User: The target is a Knr4/Smi1-like domain-containing protein from Cyanophyceae.

Target sequence: MFTKKLLPCTQEQVCCLEQRFGLTFPVAYQEFLLWGGICAGGLFEGSNCFYKSLPELRQGAEELLNRDEFPELLPEDAFVFLIHQGYIFWFFRTSEGDDPPVYGYEEGAAPIPYTSVPFKKLSSSFSKFLAELLEEEVGVRKRLQE

Starting antibody Fv, each chain numbered sequentially: VH: EVQLQQSGPELVQPGASVKISCKTSGYTYLSPYRHWVKQSHGKSLEWIGGISRYDGDTSYKQSFKDKATLTVDKSSSTAYMELNSLTSEDSAVYYCATGRLRYWGQGTLVTVSA VL: DILLTQSPAILSVSPGERVSFSCRASQSVKNKLHWFQQRINGSPRLLIEYASTLASGIPSRFSGSGSGTDFTLTINSVESEDIADYYCQQSYRYPLTFGSGTKLEIK

In silico complex, binder last:
Amino acid sequence: MFTKKLLPCTQEQVCCLEQRFGLTFPVAYQEFLLWGGICAGGLFEGSNCFYKSLPELRQGAEELLNRDEFPELLPEDAFVFLIHQGYIFWFFRTSEGDDPPVYGYEEGAAPIPYTSVPFKKLSSSFSKFLAELLEEEVGVRKRLQE
Amino acid sequence: EVQLQQSGPELVQPGASVKISCKTSGYTYLSPYRHWVKQSHGKSLEWIGGISRYDGDTSYKQSFKDKATLTVDKSSSTAYMELNSLTSEDSAVYYCATGRLRYWGQGTLVTVSA
Amino acid sequence: DILLTQSPAILSVSPGERVSFSCRASQSVKNKLHWFQQRINGSPRLLIEYASTLASGIPSRFSGSGSGTDFTLTINSVESEDIADYYCQQSYRYPLTFGSGTKLEIK
């Protein structure tokens, strides 16, 4: 088993983020931050989704949408919690409850006239989404041990 | 690291259907789409369409809308493409790809002959 | 659909020579133009993304330039392992499209 650090945010750090953003995080997301908001044991390694990155992610997502000429604006209540390698971002909407759906965008999807290209719902629940990704990450680690 | 393993070659008669599989492994959960690309012998590459692994939503190039059907099985991490009503024009190598065409499968040869 | 026109169809050069591949788009694709190598019996391999960024693991003898409608892939000093077909590909709008390819031959 690889030894990967798991470093939570403190409650003070979570409160600092909420104050900085002028919002209250969904409970499921607060729980993620208090579990591994600085380092998550290898989960999301290589992505920008941890404490120090969070303030910049919405602007990064908006820049990506602008460069792609995507016709819809990011919803005003969207909180971008992950950007991967500058071409994928994930968000939830703060108005959608304490365990909100997760949405995503992948670069290069300029709209084709035949279909609407809205932000894709990746999961109906942040906690379910995270649990599924953790299960996949555990499986990868087991194969690397063998 | 990221691997896409496709099903083996198919020799089929005109009018038949064929279903090609593409199993993914590695950190592919970050890339929501699985793309399919056709390459006829001696010709360039042609994008067929793509499908989201998360919700099964599809997008097709117009010329393939009535030819190809894309599906996914999230539990097995496998994407599928079914080609119907095969003709000799459908003889080609078919690739799956992800990471917006950064990672490719090995290709599946489909040969349509009488 | 965005048409990508590659020229010439065949390049024949000696080892060590500099070679350039041309790709022209029917409309601006900004920097969303990528280059692929395909060796005989192989899958496409990403060389250059976003016009000029070297993909992971690609030798520095490969470089890309251009924006908008005119793009160039360059191999500074051709090696025998570079014998392949080369394709440009745009990701600016769906459907994704590829150029017709340029075959590189070594004399």
């Amino acid at each position: 088993m690889f030894t990967k650090k798991l470093l939570p945010c403190t409650q003070e750090q979570v409160c600092c983020l909420e104050q900085r953003f002028g919002l209250t995080f969904p409970v499921a997301y607060q729980e993620f931050l208090l579990w591994g908001g600085i380092c998550a044991g290898g989960l999301f390694e290589g992505s920008n989704c941890f404490y120090k990155s969070l303030p910049e992610l919405r602007q990064g997502a908006e820049e990506l949408l602008n460069r792609d000429e995507f016709p819809e604006l990011l919803p005003e209540d969207a909180f971008v919690f992950l950007i991967h390698q500058g071409y994928i971002f994930w968000f939830f909407r703060t108005s959608e409850g304490d365990d909100p759906p997760v949405y995503g965008y992948e670069e290069g999807a300029a709209p084709i006239p035949y279909t609407s290209v809205p932000f894709k719902k990746l999961s109906s629940s942040f906690s379910k989404f995270l649990a599924e990704l953790l299960e996949e990450e555990v499986g990868v680690r087991k194969r690397l041990q063998e | 690291e990221v691997q896409l393993q496709q099903s083996g070659p198919e020799l089929v008669q005109p009018g038949a259907s064929v279903k090609i599989s593409c199993k993914t492994s590695g950190y592919t959960y970050l890339s929501p789409y699985r793309h399919w690309v056709k390459q006829s012998h001696g010709k360039s590459l042609e994008w067929i369409g793509g499908i989201s692994r998360y919700d099964g939503d599809t997008s097709y190039k117009q010329s393939f809308k009535d030819k190809a059907t894309l599906t996914v099985d999230k539990s097995s991490s496998t994407a599928y493409m079914e080609l119907n009503s095969l003709t000799s024009e459908d003889s080609a190598v078919y690739y799956c790809a992800t990471g917006r065409l950064r990672y490719w499968g090995q290709g599946t040869l489909v040969t349509v002959s009488a | 659909d965005i048409l990508l026109t590659q020229s010439p169809a065949i390049l024949s050069v000696s080892p060590g020579e500099r070679v350039s591949f041309s790709c022209r788009a029917s409309q601006s694709v900004k920097n969303k133009l990528h280059w692929f190598q395909q060796r005989i019996n192989g899958s496409p391999r990403l060389l250059i993304e976003y016009a000029s960024t070297l993909a992971s693991g690609i030798p520095s003898r490969f470089s890309g330039s251009g924006s908008g409608t005119d793009f160039t892939l360059t191999i500074n000093s051709v090696e025998s392992e570079d014998i392949a077909d080369y394709y440009c590909q745009q990701s600016y709008r769906y459907p994704l499209t590829f150029g017709s390819g340029t075959k590189l031959e070594i004399k």

Expert: All structures and binding outcomes here are computed, not measured.

User: The first design changes VL R to L at position 93 and Y to M at position 94. In this CDR3, R93 grazes target A110 and P111, and Y94 rests against I112. Is the interaction likely to be reinforced?

Expert: No, likely left as is, so the parent stays. L93 now meets target I112 and M94 meets P111, apparently trading one nonpolar contact for another.

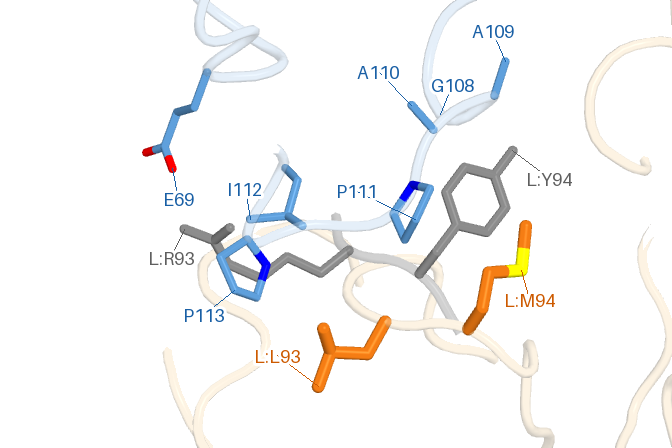
VL R to L at 93 and Y to M at 94 near target P111 and I112, with old side chains gray, new ones orange and target residues blue. Each close-up shows one of several predicted models, with close polar atoms joined by dashes; the text counts only contacts that most of the models share.

User: VH R102, in CDR3, lies against target Y87. Is R to N at position 102 deleterious?

Expert: Yes, it is predicted to be. The model cannot place the antibody reliably. Asparagine may lack the reach and charge that suit arginine to an aromatic ring.

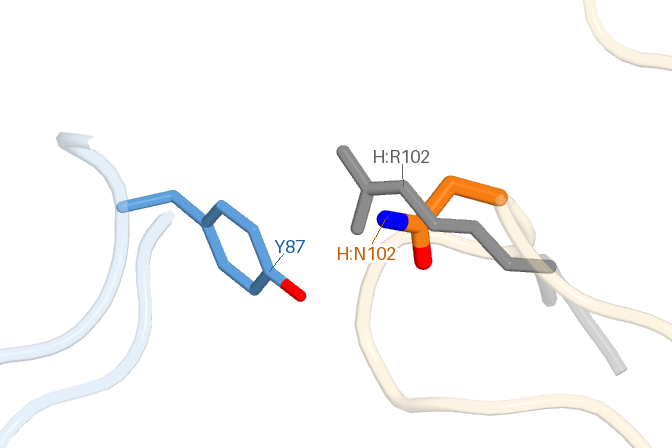
VH R to N at 102, with target Y87.

User: VH D57, in CDR2, forms a salt bridge with target K120, and VL Y94 touches I112. True or false: D to M at position 57 with Y to T at position 94 would outperform the parent.

Expert: False, it is expected to underperform, and its docking is uncertain. Methionine cannot form the salt bridge, a plausible cause, though neither change is isolated.

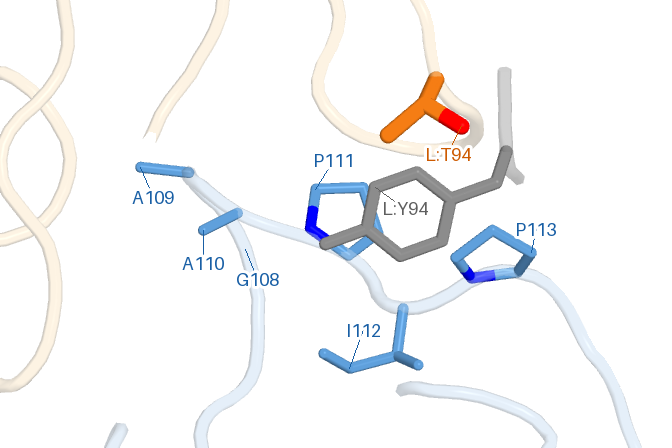
VL Y to T at 94, with target P111 and I112.

User: VH R102 contacts target Y87, and VL K30, in CDR1, pairs with E69. After R to L at position 102 and K to N at position 30, does binding go down?

Expert: Yes, predicted binding falls, with no dependable pose. Both changes remove a positive charge facing a largely acidic surface, so either could contribute.

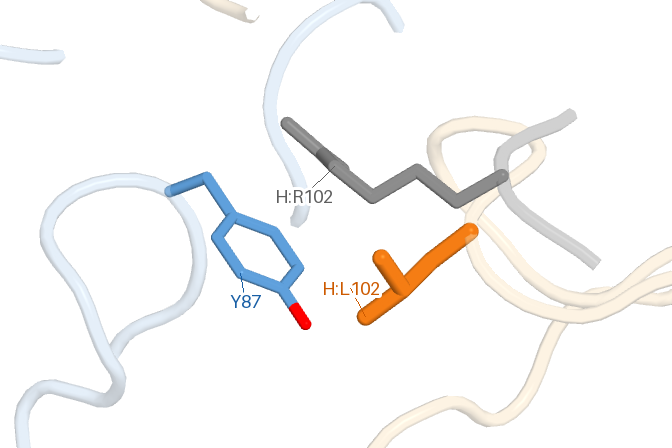
VH R to L at 102, with target Y87.

User: VH R100, in CDR3, packs and forms a salt bridge with target E107, while VL Y94 touches I112. Do R to K at position 100 and Y to G at position 94 reinforce the interaction?

Expert: No, it likely stays the same, and the parent is kept. K100 preserves the bridge and leans on target E106, while G94 only brushes P111. Keeping the charge seems enough at 100, and the ring at 94 appears dispensable here.

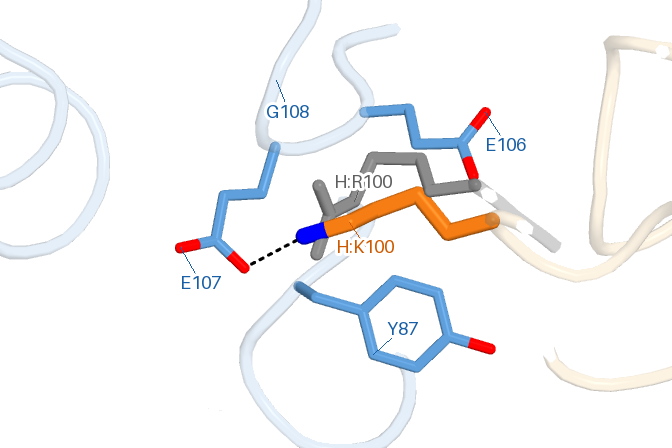
VH R to K at 100, with target E106 and E107.

User: VH Y33, in CDR1, sits against target K120. Is Y to D at position 33 deleterious?

Expert: Yes, in the prediction, which yields no trustworthy complex. Aspartate might seem a match for lysine, but it gives up the ring's packing and may repel nearby target E106.

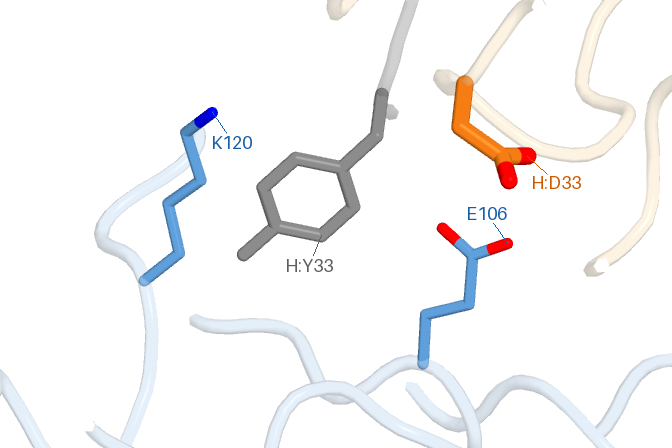
VH Y to D at 33, with target E106 and K120.

User: True or false: VH R to L at position 102 alone, replacing the arginine against target Y87, would outperform the parent.

Expert: False, it is predicted to underperform, with no settled placement. Neither polar asparagine nor hydrophobic leucine substitutes, suggesting a need for arginine's length or charge.

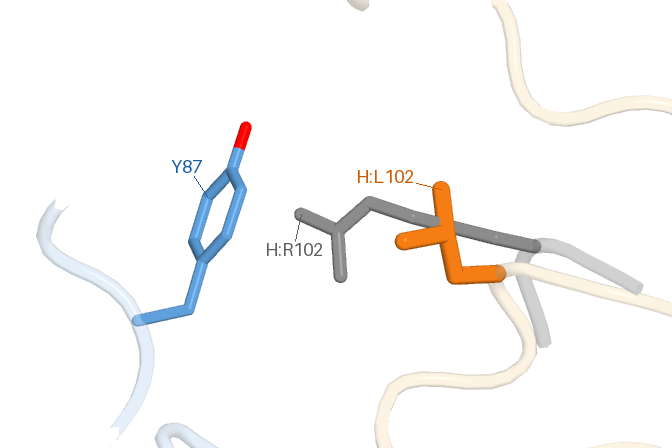
VH R to L at 102, beside target Y87.

User: In VH CDR1, T28 grazes target E136 and P32 touches E106. After T to N at position 28 and P to I at position 32, does binding go down?

Expert: No, predicted binding rises sharply, and this becomes the parent. N28 has no stable contact, but I32 packs across target G104, Y105, E106 and L122. The backbones of VH I32 and Y33 hydrogen-bond to E106, and VL K32 and Y50 engage target R67, although VH K74 loses its bridge to E132. Isoleucine offers nonpolar bulk and a backbone NH that proline lacks, a plausible explanation, though the changes come together.

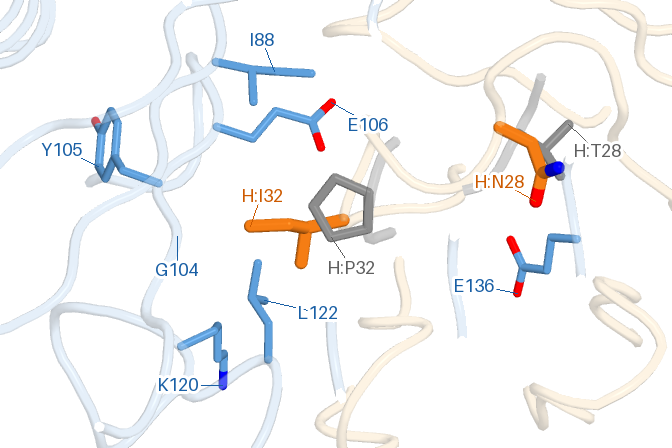
VH T to N at 28 and P to I at 32, with target G104, Y105, E106, L122 and E136.

User: VH S31 brushes target I88 and E106, and I32 covers G104 to E106 and L122. Do S to T at position 31 and I to K at position 32 reinforce the interaction?

Expert: No, it is likely badly undermined. T31 packs against target I88. VH K32 keeps the backbone bond and touches E106 and K120, but leaves G104, Y105 and L122, while VH Y33 loses its bond to E106. A charge probably suits this patch poorly, though T31 may share the blame.

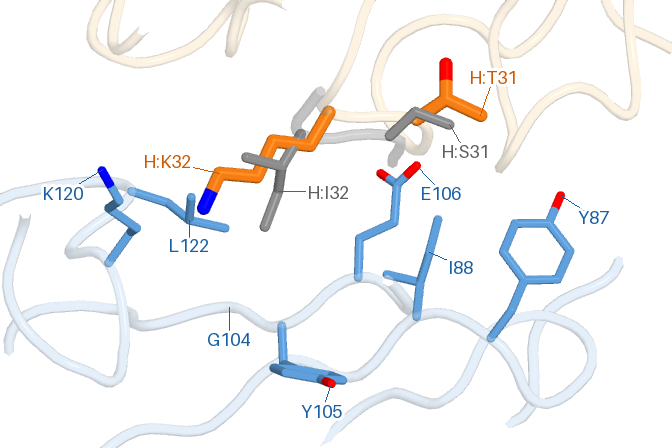
VH S to T at 31 and I to K at 32, with target I88, E106 and L122.

User: VL Y92, in CDR3, hardly reaches target E69. Is Y to R at position 92 deleterious?

Expert: No, it is predicted to be advantageous and is carried into the parent. R92 forms a salt bridge with target E69 and a backbone hydrogen bond with A110. A long, positive side chain seems to exploit an acid that tyrosine barely used.

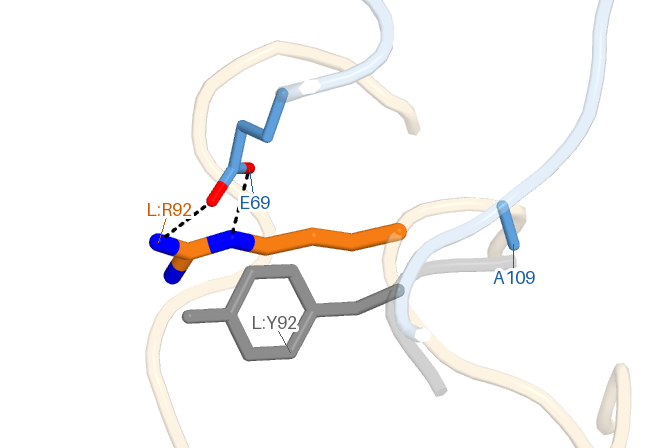
VL Y to R at 92, with target E69 and A109.

User: VL Y50, in CDR2, hydrogen-bonds to target R67 and E107 and packs against R67. True or false: Y to K at position 50 would outperform the parent.

Expert: False, it is expected to underperform. K50 bridges to target E107 but puts a like charge beside R67, and VH R102 loses its own bridge to E107. Neutral tyrosine probably serves better between opposite charges.

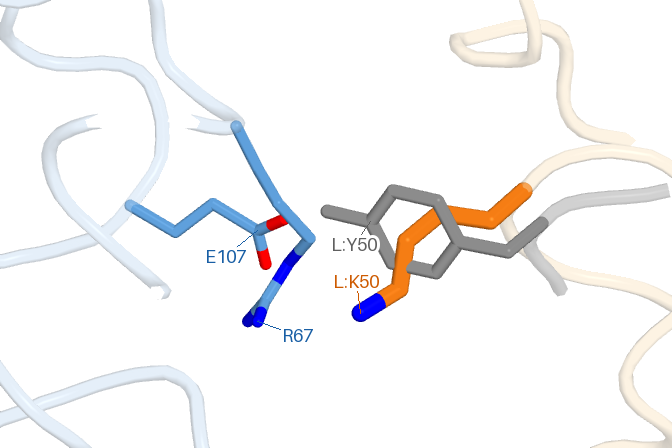
VL Y to K at 50, with target R67 and E107.

User: VH I32 contacts target G104 to E106, K120 and L122, and VH R102 engages Y87 and E107. After I to K at position 32 and R to L at position 102, does binding go down?

Expert: Yes, predicted binding drops steeply. VH K32 retains only the backbone bond to target E106, and L102 makes no lasting contact. Both losses probably matter, and VH R100 moving against Y87 does not make up for them.

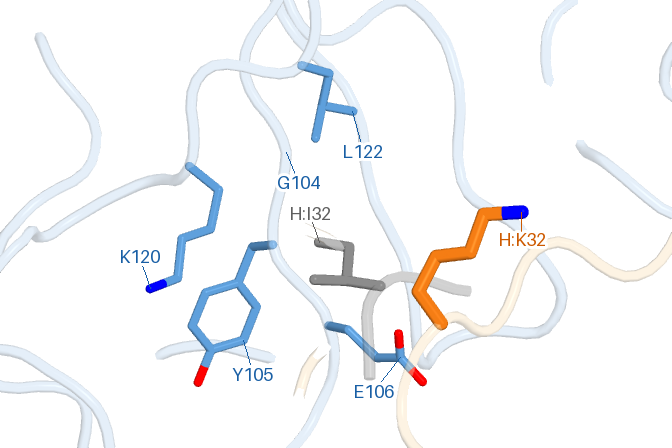
VH I to K at 32, with target G104, Y105, E106 and L122.

User: VH D57 bridges to target K120 and touches Y114. VL K32 bridges to E69, packs against R67 and hydrogen-bonds to its backbone. Do D to N at position 57 and K to I at position 32 reinforce the interaction?

Expert: No, it is likely undermined. N57 hydrogen-bonds to target T115 and S116 instead, and VL I32 only skims R67. The lost salt bridges probably outweigh new packing elsewhere, though their shares are unknown.

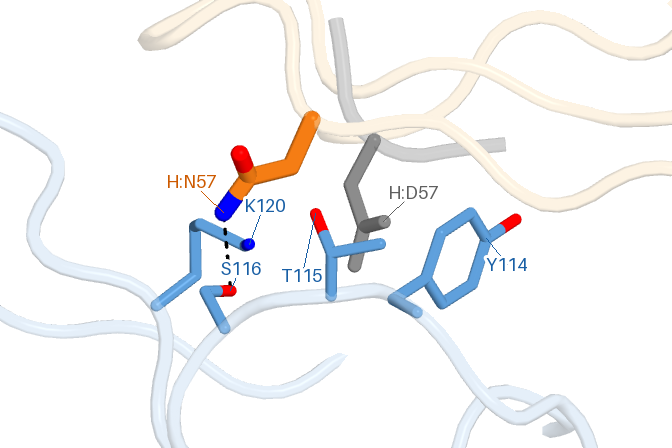
VH D to N at 57, with target Y114, T115, S116 and K120.

User: VH I51, in CDR2, has no consistent target contact. Is I to S at position 51 deleterious?

Expert: No, it is predicted to be neutral, and the parent stands. S51 just grazes target Y114, so this position seems peripheral.

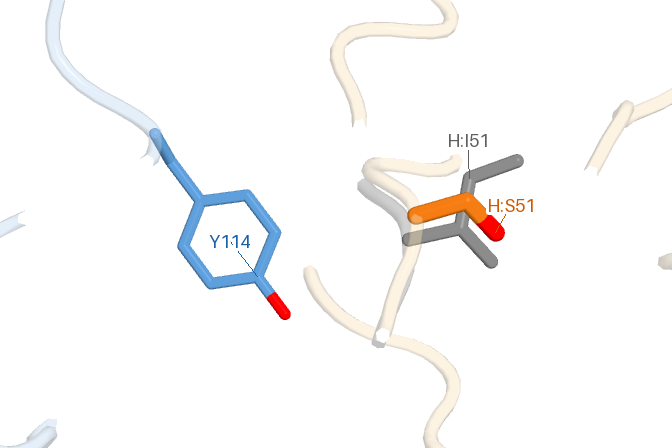
VH I to S at 51, with target Y114.

User: VH I32 spans target G104 to E106, K120 and L122. True or false: I to P at position 32 would outperform the parent.

Expert: False, it is expected to underperform by far. Proline touches only target E106 and loses the backbone bond. Since N28 remains, this isolates isoleucine's value. Lysine keeps that bond yet appears in poor designs, so nonpolar packing probably matters too.

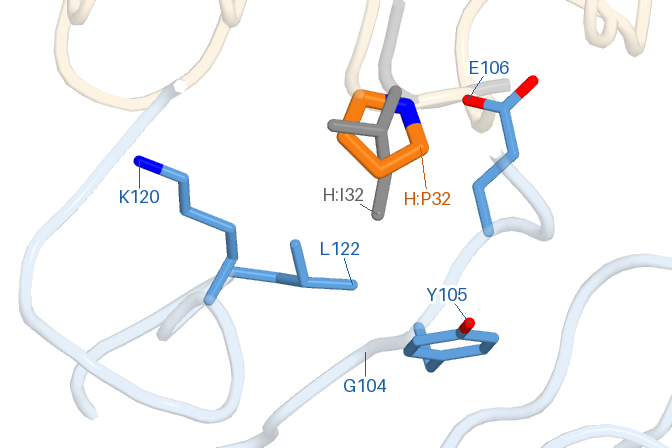
VH I to P at 32, with target G104, Y105, E106 and L122.

User: VH S52, in CDR2, brushes target K120. VH R100 bridges to E107 and bonds through its backbone to E106. After S to K at position 52 and R to F at position 100, does binding go down?

Expert: Yes, predicted binding falls greatly. F100 keeps the backbone bond and packs against target E107 and G108, but forms no salt bridge. K52 finds no steady partner, and VH I32 and D57 lose K120. The missing charge at 100 and repulsion between K52 and K120 could each contribute.

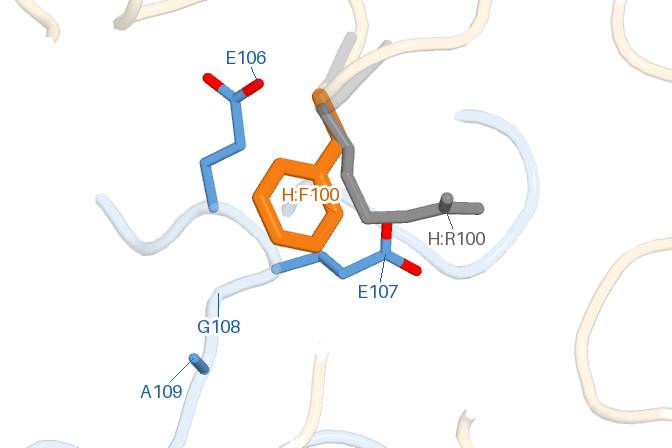
VH R to F at 100, with target E106, E107 and G108.

User: Which design is best overall?

Expert: The one with VH T to N at position 28, VH P to I at position 32 and VL Y to R at position 92. It is predicted to bind far better than the start, with a confidently modelled interface.

Final sequence: VH: EVQLQQSGPELVQPGASVKISCKTSGYNYLSIYRHWVKQSHGKSLEWIGGISRYDGDTSYKQSFKDKATLTVDKSSSTAYMELNSLTSEDSAVYYCATGRLRYWGQGTLVTVSA VL: DILLTQSPAILSVSPGERVSFSCRASQSVKNKLHWFQQRINGSPRLLIEYASTLASGIPSRFSGSGSGTDFTLTINSVESEDIADYYCQQSRRYPLTFGSGTKLEIK

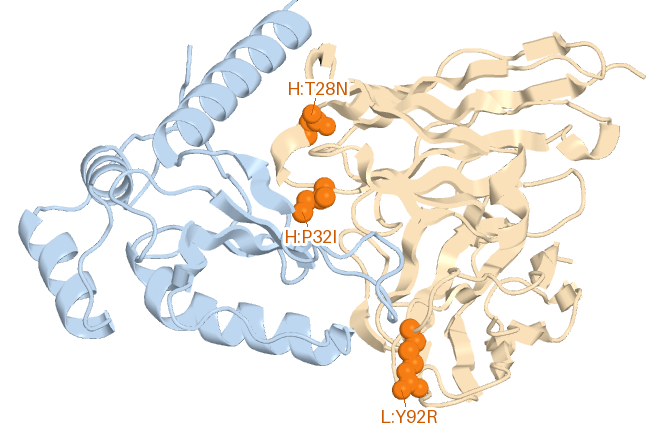
The final complex, target pale blue and binder pale orange, with changed side chains as orange spheres.

User: What does this target want from a binder?

Expert: The predictions favor isoleucine at VH 32, packing across target G104 to E106 and L122, with a backbone free to bond to E106. Tyrosine suits neighboring VH 33, and VH Y29 and L30 pack around target W90, though those two are never varied.

They also favor matched charges: a positive residue at VH 100 for target E107, arginine at VH 102 for Y87 and E107, and arginine at VL 92 for E69. Paired changes suggest keeping VL K30 and K32 for E69, and VH D57 for K120. VL 50 prefers tyrosine between target R67 and E107. VH 51 appears tolerant, as do VL 93 and 94 in the starting design.

They disfavor proline and probably lysine at VH 32, aspartate at VH 33, asparagine or leucine at VH 102, and a positive charge at VL 50 beside target R67.